# Reshaping a nanobody against a winged helix-turn-helix regulator

The starting design is a nanobody set against a winged helix-turn-helix transcriptional regulator from Shimia.

Target sequence: MEKTSSFTISRDEYDLKCATRQTFEILSDKWVPGLIYLLSRGSHRPGELLRRLDGLSKKMLTQTLRNLEQWGVVHRQVFDVIPPHVEYSLTPLGQTFVEPIALLHGWAQSHKTEVGEVFALQQAARRAKAAETTKG

Starting nanobody: EVQLVESGGGLVQPGGSLRLSCTASGMSDEIAQMGWYRQAPGNQRELAATIQANGNTIYADSVKGRFTISRDKNTVYLQMNSLKPEDTAVYYCHLLLESPGGDFSYYWGQGTQVTVSS

The predicted pose of the binder on its target:
Amino acid sequence: MEKTSSFTISRDEYDLKCATRQTFEILSDKWVPGLIYLLSRGSHRPGELLRRLDGLSKKMLTQTLRNLEQWGVVHRQVFDVIPPHVEYSLTPLGQTFVEPIALLHGWAQSHKTEVGEVFALQQAARRAKAAETTKG
Amino acid sequence: EVQLVESGGGLVQPGGSLRLSCTASGMSDEIAQMGWYRQAPGNQRELAATIQANGNTIYADSVKGRFTISRDKNTVYLQMNSLKPEDTAVYYCHLLLESPGGDFSYYWGQGTQVTVSS
Repeated sequence: MEKTSSFTISRDEYDLKCATRQTFEILSDKWVPGLIYLLSRGSHRPGELLRRLDGLSKKMLTQTLRNLEQWGVVHRQVFDVIPPHVEYSLTPLGQTFVEPIALLHGWAQSHKTEVGEVFALQQAARRAKAAETTKG
Repeated sequence: EVQLVESGGGLVQPGGSLRLSCTASGMSDEIAQMGWYRQAPGNQRELAATIQANGNTIYADSVKGRFTISRDKNTVYLQMNSLKPEDTAVYYCHLLLESPGGDFSYYWGQGTQVTVSS
């Protein structure tokens, strides 16, 4: 549950639209919120991230982390030791994503039943469409 | 009920120092991170510094080398040295909690004013 202080939101029509769209592009990969959350606790090696996000393949993790690095959201540190390894951490920009992700999480939890029902309907529709394609 | 109580703000001359503290209470979940954002008049809230559960720290470029964040149990501290007029802002404590089930929640304090003025 979140305590908030009052704040002022300034309106800038072009900046709001562009920034909002770009933010959703960064967050559109289903693994990004979980990765930012895990990294909010500290730096991680890729293997640690794989073990903590069920269903995430090494290939998908590598691509998602590379994209986040390119967007300036995570920092990749290579340690010149034997054996060499890498760790990922949040940049200052990446840290600023933690609050909006937490807010979205709170909304989702408070609408958990409705979200679950919508998601189940979409899964059923996908299975029905796949069966039609196979049969056809 | 989760509460964050900040203290340590005030008026200081350029080049001076202040130490902020923020104590979290009323939570049963684990602290994933604590830290400070700041908001100058007319500006959006921006990161100042955060310390993560494993002790890692993140600093905004504008404060790196001058501010030091540390944590002792449920209390986070921000040592602010070499203060400049542009550091004038309301400093807000933030807290991220994690439950064993993977749920998390984000909290803000009420803010403490830091004014750097000759």

The nanobody's CDR2 lies along the target's S40, R41 and the loop that follows, and reaches across to P92 and Q95. CDR3 covers a helical surface that includes the target's Y37, V98, E99 and A102. Numbering runs sequentially along each chain, without an antibody scheme.

All structures and binding outcomes here are computed, not measured. Each design is compared with the baseline, the best so far. Replaced residues always belong to the nanobody, and the residues they touch to the target.

## I58→H/Y107→W

I58 in CDR2 packs against L90, P92 and Q95, while Y107 in CDR3 touches M1. Is this design better, worse or the same?

Far worse, the model predicts, with no reliable docking. Polar histidine may suit the patch around P92 poorly, though the tryptophan could also be responsible.

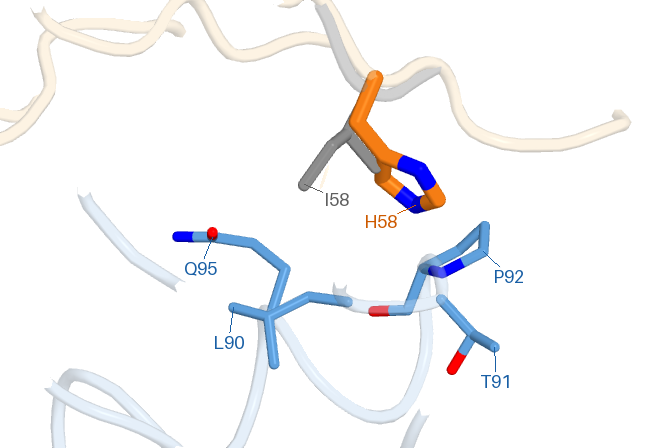
I58→H overlaid on the earlier pose near target L90, P92 and Q95, with the old side chain gray, the new one orange and target residues blue. In every panel, a dashed line is a polar contact in that particular model; the text goes by what most predictions agree on, which may be fewer bonds.

## Q52→T/E98→W

Q52 in CDR2 hydrogen-bonds to the backbone of L39 and S40. E98 in CDR3 hydrogen-bonds to Y37 and forms salt bridges with R41 and R52. Where does this design belong: stronger, weaker or unchanged?

Much weaker in the prediction, and without a dependable pose. Threonine has less reach than glutamine, and tryptophan cannot supply the charge that pairs with the arginines.

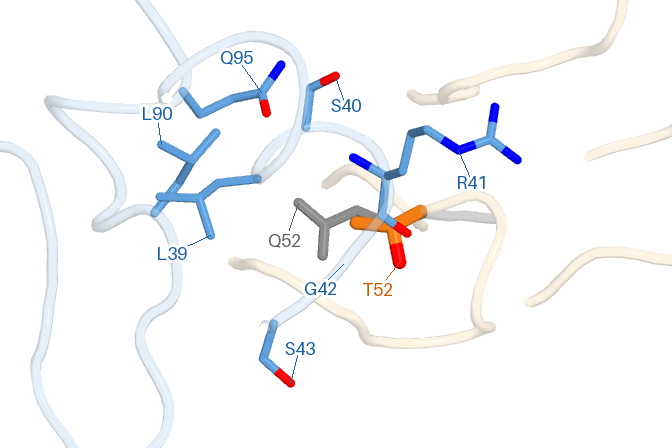
Q52→T overlaid on the earlier pose near target L39, S40 and R41.

## N54→R/L96→I/Y106→F

N54 in CDR2 makes a backbone hydrogen bond with R41. In CDR3, L96 rests on V98, and Y106 on V98 and E99. How well does the nanobody bind after these replacements?

Probably better than before, by the model's estimate, and this becomes the baseline. R54 keeps the backbone bond, lies along R41, G42 and H44, hydrogen-bonds to the S43 backbone and forms a salt bridge with E48. F106 adds contact with A102, while I96 only grazes the target and the nanobody's W108 loses E99. Arginine's reach and charge are a plausible source of the gain, despite the target's positive R52 nearby, but its share is not isolated.

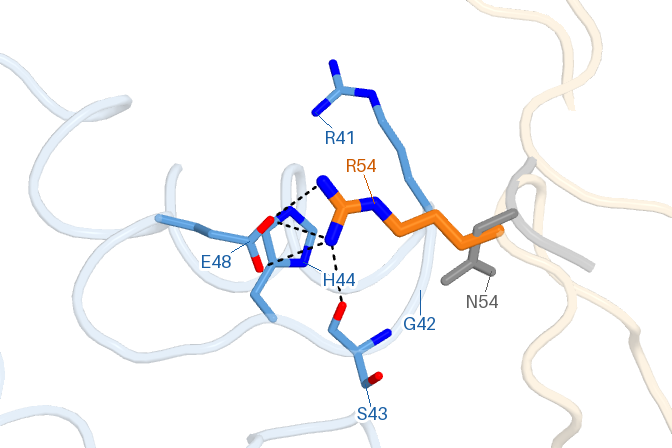
N54→R beside target R41, G42, S43, H44 and E48.

## A32→S/F104→L

A32 in CDR1 brushes S40, and F104 in CDR3 now packs against Y37, S40 and V98. If the budget covers only improvements, does this design qualify?

It does: predicted binding goes up, and both replacements carry forward. S32 still only brushes S40, and L104 keeps just Y37. These contacts do not explain the gain.

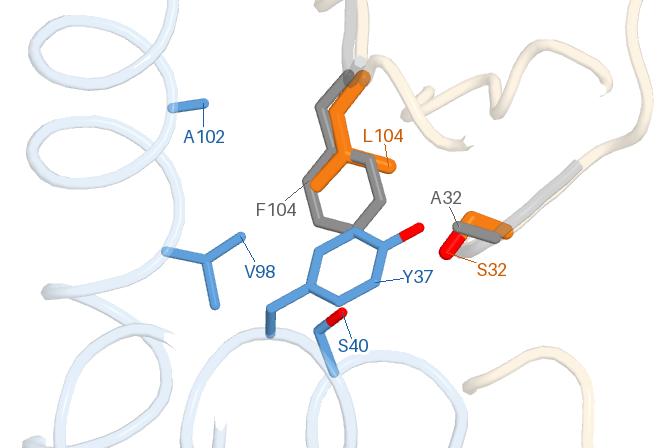
F104→L and A32→S with target Y37, S40, V98 and A102.

## Q52→Y/G102→W/F106→H

Q52 bonds to the L39 and S40 backbone, G102 in CDR3 bonds through its backbone to Y37, and F106 covers V98, E99 and A102. Does this beat, match or trail the baseline?

It is predicted to trail badly, with no trustworthy placement. Large rings at 52 and 102 may crowd the interface, and histidine makes 106 more polar.

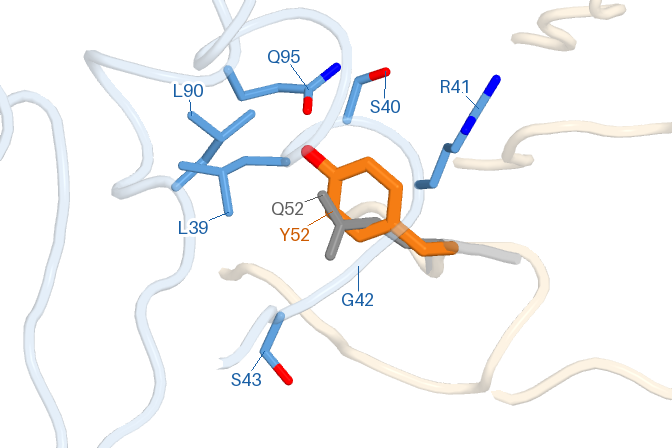
Q52→Y overlaid on the earlier pose near target S40, R41 and G42.

## A53→L/F106→L

A53 in CDR2 shares a backbone hydrogen bond with R41, and F106 sits on V98, E99 and A102. Stronger binder, weaker binder or no change?

A much weaker binder, as computed. L53 loses the bond and hardly meets R41, while L106 retains only E99. Extra bulk at 53 may push the backbones apart, though either loss could matter.

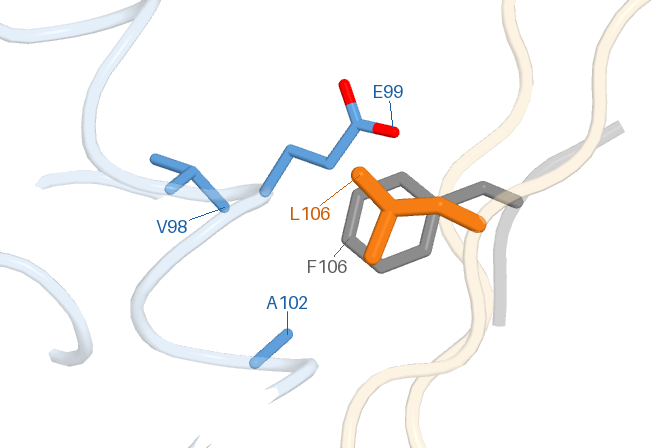
F106→L beside target V98, E99 and A102.

## R54→Y/E98→R/F106→Y

R54 pairs with E48, E98 pairs with R41, and F106 lies over V98, E99 and A102. How does binding fare with all three replaced?

The prediction is far poorer, and the pose is uncertain. Neither salt bridge can survive, and arginine at 98 would face a like charge, a likely source of repulsion.

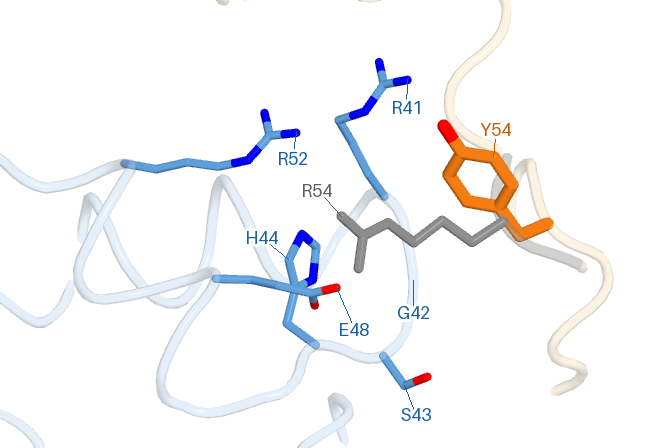
R54→Y near target R41, H44, E48 and R52.

## R54→L/N56→L/Y59→Q

Within CDR2, R54 reaches E48, N56 hydrogen-bonds to the side chain and backbone of S43, and Y59 skims P92. Does this design earn a place among the improvements?

No. Predicted binding drops sharply, and no convincing complex emerges. Leucine side chains offer neither charge nor hydrogen bonds, which probably matters against this polar loop.

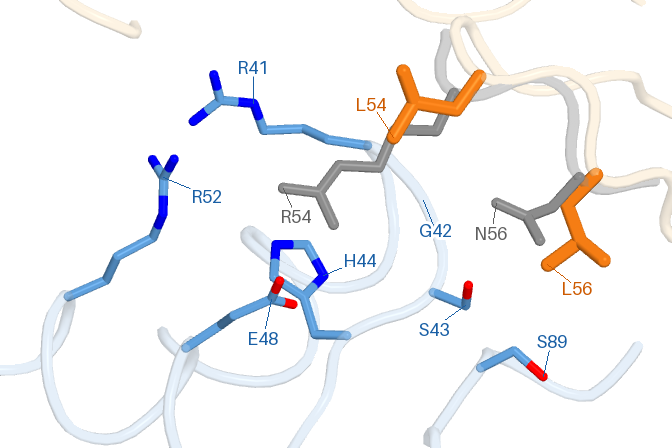
R54→L and N56→L near target G42, S43, H44 and E48.

## R54→N/L104→F/F106→Y

These replacements restore starting residues where R54 meets E48, L104 meets Y37, and F106 meets V98, E99 and A102. Better, worse or the same?

Far worse in the model, with no reliable docking. Only S32 and I96 now differ from the start, so they seem unable to sustain the earlier gains alone. Losing arginine's reach to E48 may contribute.

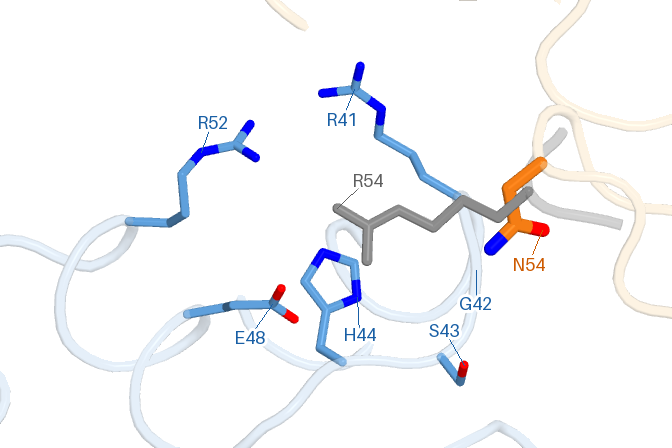
R54→N near target R41, H44 and E48.

## I58→L/G102→F

I58 packs against L90, P92 and Q95, and G102 offers Y37 a backbone hydrogen bond. Which bin fits: stronger, weaker or unchanged?

Stronger, the model predicts, making this the new baseline. L58 shifts onto T91, P92 and Q95, and F102 packs against Y37 and H105. The nanobody's own Y37 gains a hydrogen bond to target Q95, and its G101 gains one to H105, while its L47 and T50 lose their contacts. A ring laid against two target rings plausibly helps, though leucine may contribute too.

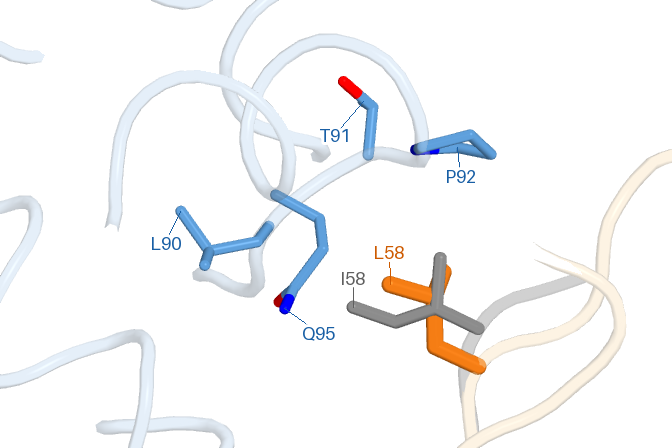
I58→L beside target L90, T91, P92 and Q95.

## S28→T/F106→P

S28 in CDR1 has no lasting contact, whereas F106 spans V98, E99 and A102. How well does this version bind?

Probably less well, according to the model. T28 stays out of contact and P106 touches only E99. The nanobody's S32 gains hydrogen bonds to S40, but its E98 loses the bond to target Y37, and its D103 the bond to H105. Proline may be shifting CDR3.

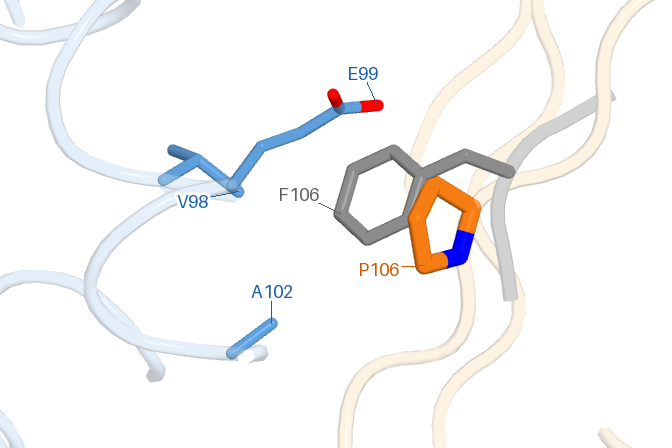
F106→P beside target V98, E99 and A102.

## S28→T/D103→G/F106→P

The same replacements at the free S28 and the packed F106 now join one at D103, which hydrogen-bonds to H105. Would this pass a rule of improvements only?

No, predicted binding is about level, so the baseline stays. T28 remains free, G103 grazes Y37 and H105, and P106 reaches both E99 and A102. Glycine is the only difference from the previous design, so it accounts for the recovery, perhaps by letting the loop flex around proline.

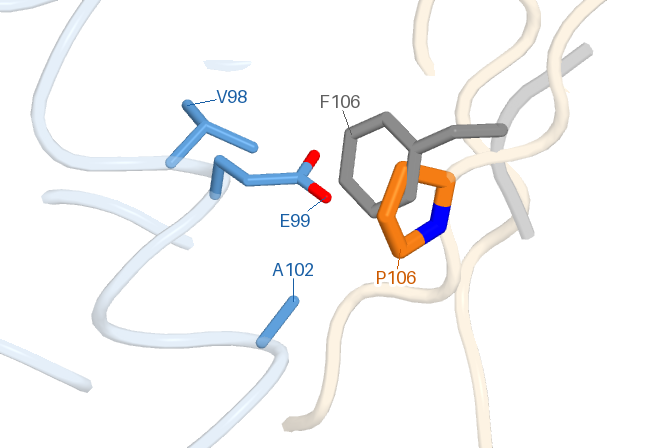
F106→P with target V98, E99 and A102 around it.

## N56→L/F102→W

N56 hydrogen-bonds to S43, and F102 rests against Y37 and H105. Is the result ahead of the baseline, behind it or level?

Far behind in the prediction, with no dependable pose. Leucine gives up asparagine's polar amide, and tryptophan may be too large where phenylalanine fits.

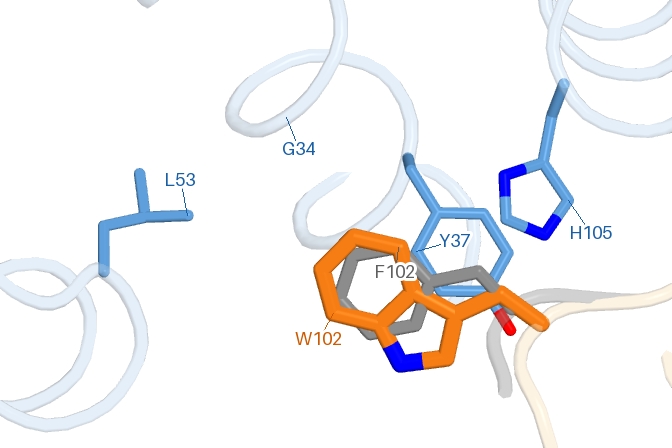
F102→W near target G34, Y37 and H105.

## L58→F/L104→P

L58 contacts T91, P92 and Q95, while L104 now touches both Y37 and A102. Does this sort as stronger, weaker or unchanged?

Much weaker, as modelled, and the placement is unresolved. Position 58 may lack room for a ring, or proline may distort CDR3.

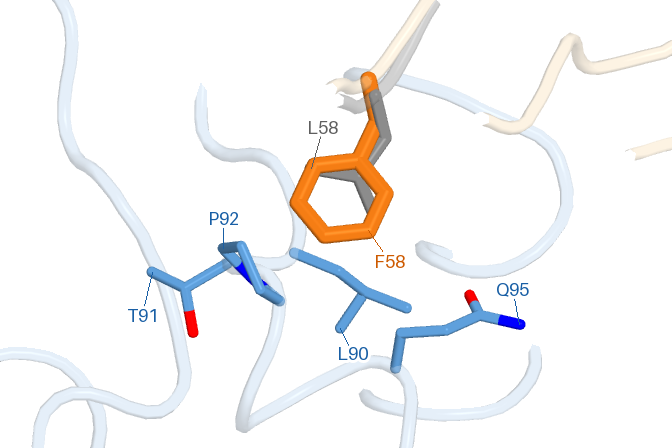
L58→F overlaid on the earlier pose near target T91, P92 and Q95.

## N56→Y/I96→V/G101→I

N56 bonds to S43, I96 lightly touches Q95 and V98, and the backbone of G101 bonds to H105. What happens to binding?

It is expected to fall steeply, with no convincing complex. Tyrosine may not fit asparagine's place against the loop, and isoleucine could restrict a bend that glycine allows.

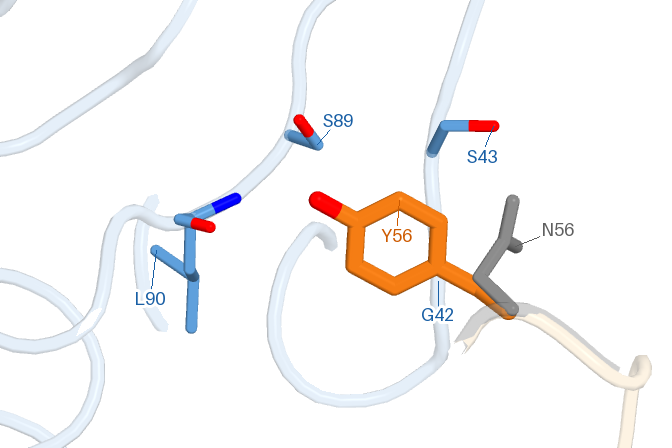
N56→Y overlaid on the earlier pose near target G42 and S43.

## S32→Q/Q52→N/N56→W

S32 skims S40 and R41, Q52 packs along S40, R41 and G42, and N56 bonds to S43. Does this make the cut as an improvement?

It does not: computed binding is far lower, and docking is unreliable. Shortening 52 while enlarging 56 probably spoils the fit of CDR2, though glutamine at 32 may add to the problem.

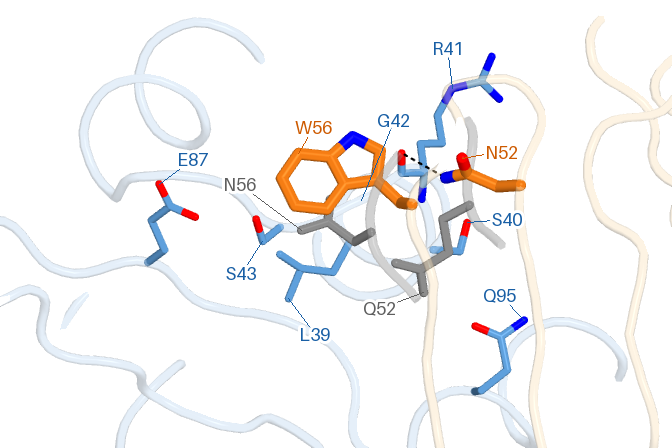
Q52→N and N56→W near target S40, R41, G42 and S43.

## Q33→S/L58→I

Q33 in CDR1 hydrogen-bonds to Q95 and the S40 backbone, and L58 lies on T91, P92 and Q95. Better, worse or no different?

Worse, the model predicts. S33 makes neither bond, apparently being too short to span the gap. I58 resumes its original packing, the nanobody's L47 and T50 regain their contacts, and its Y37 loses the bond to target Q95. Either replacement could explain the decline.

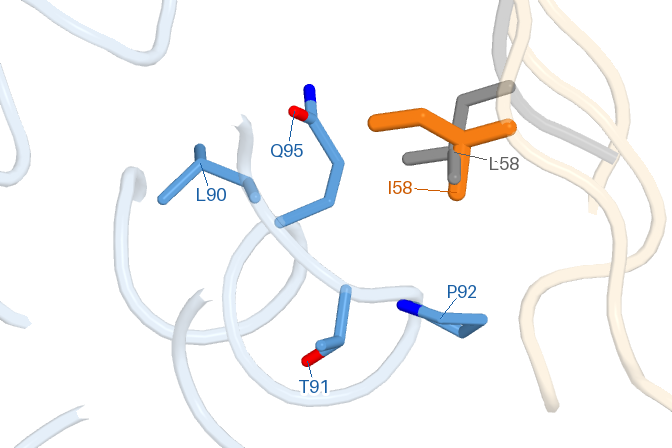
L58→I beside target L90, T91, P92 and Q95.

## L58→E/F106→W

L58 sits against T91, P92 and Q95, and F106 against V98, E99 and A102. Should this be filed as stronger, weaker or unchanged?

Much weaker by prediction, with no trustworthy pose. Glutamate may bury an unpaired charge beside P92, and tryptophan may crowd the helix.

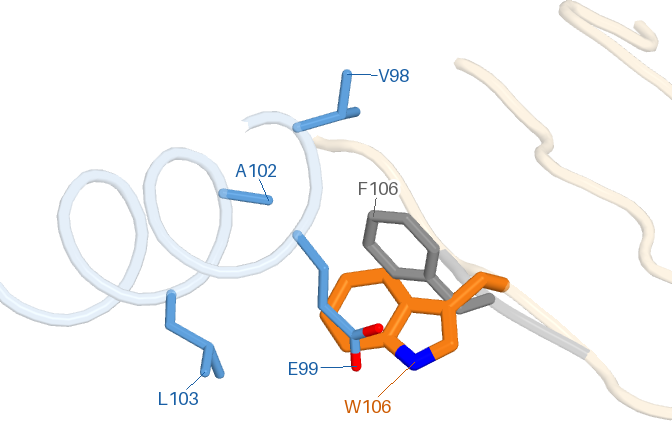
F106→W overlaid on the earlier pose near target V98, E99 and A102.

## What this target wants

The best design carries A32→S/N54→R/I58→L/L96→I/G102→F/F104→L/Y106→F. It is predicted to bind far better than the start, though its modelled interface is only moderately confident.

Final nanobody: EVQLVESGGGLVQPGGSLRLSCTASGMSDEISQMGWYRQAPGNQRELAATIQARGNTLYADSVKGRFTISRDKNTVYLQMNSLKPEDTAVYYCHLILESPGFDLSFYWGQGTQVTVSS

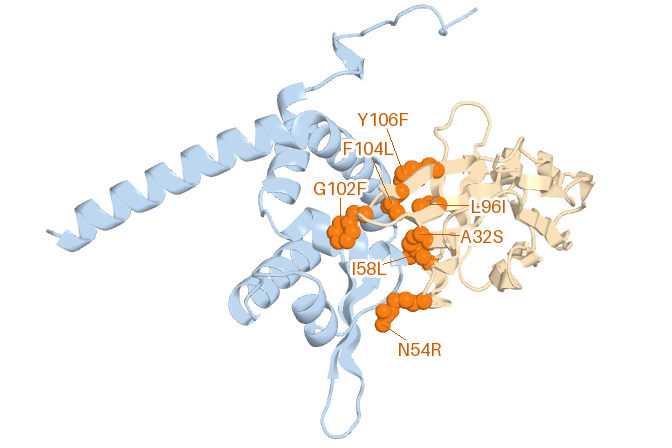
The final complex, with the target pale blue, the nanobody pale orange and side chains that differ from the start as orange spheres.

Because replacements came in groups, the preferences at single positions are inferences. Against the target's S40 to H44 stretch, the predictions favor a close, largely polar CDR2: glutamine at 52, small alanine at 53, arginine at 54 to reach E48, and asparagine at 56 to bond with S43. They also favor keeping the nanobody's Q33, which bridges target S40 and Q95, and its E98, which engages target Y37 and R41.

Elsewhere, they favor nonpolar side chains of moderate size. Leucine at 58 suits the patch around target P92. Phenylalanine at 102 and leucine at 104 pack on target Y37, and phenylalanine at 106 covers V98, E99 and A102, although proline there roughly keeps pace when paired with glycine at 103.

The predictions argue against rings or a charge at 58, tryptophan at 102 or 106, bulk at 53 or 56, and giving up the charges at 54 and 98.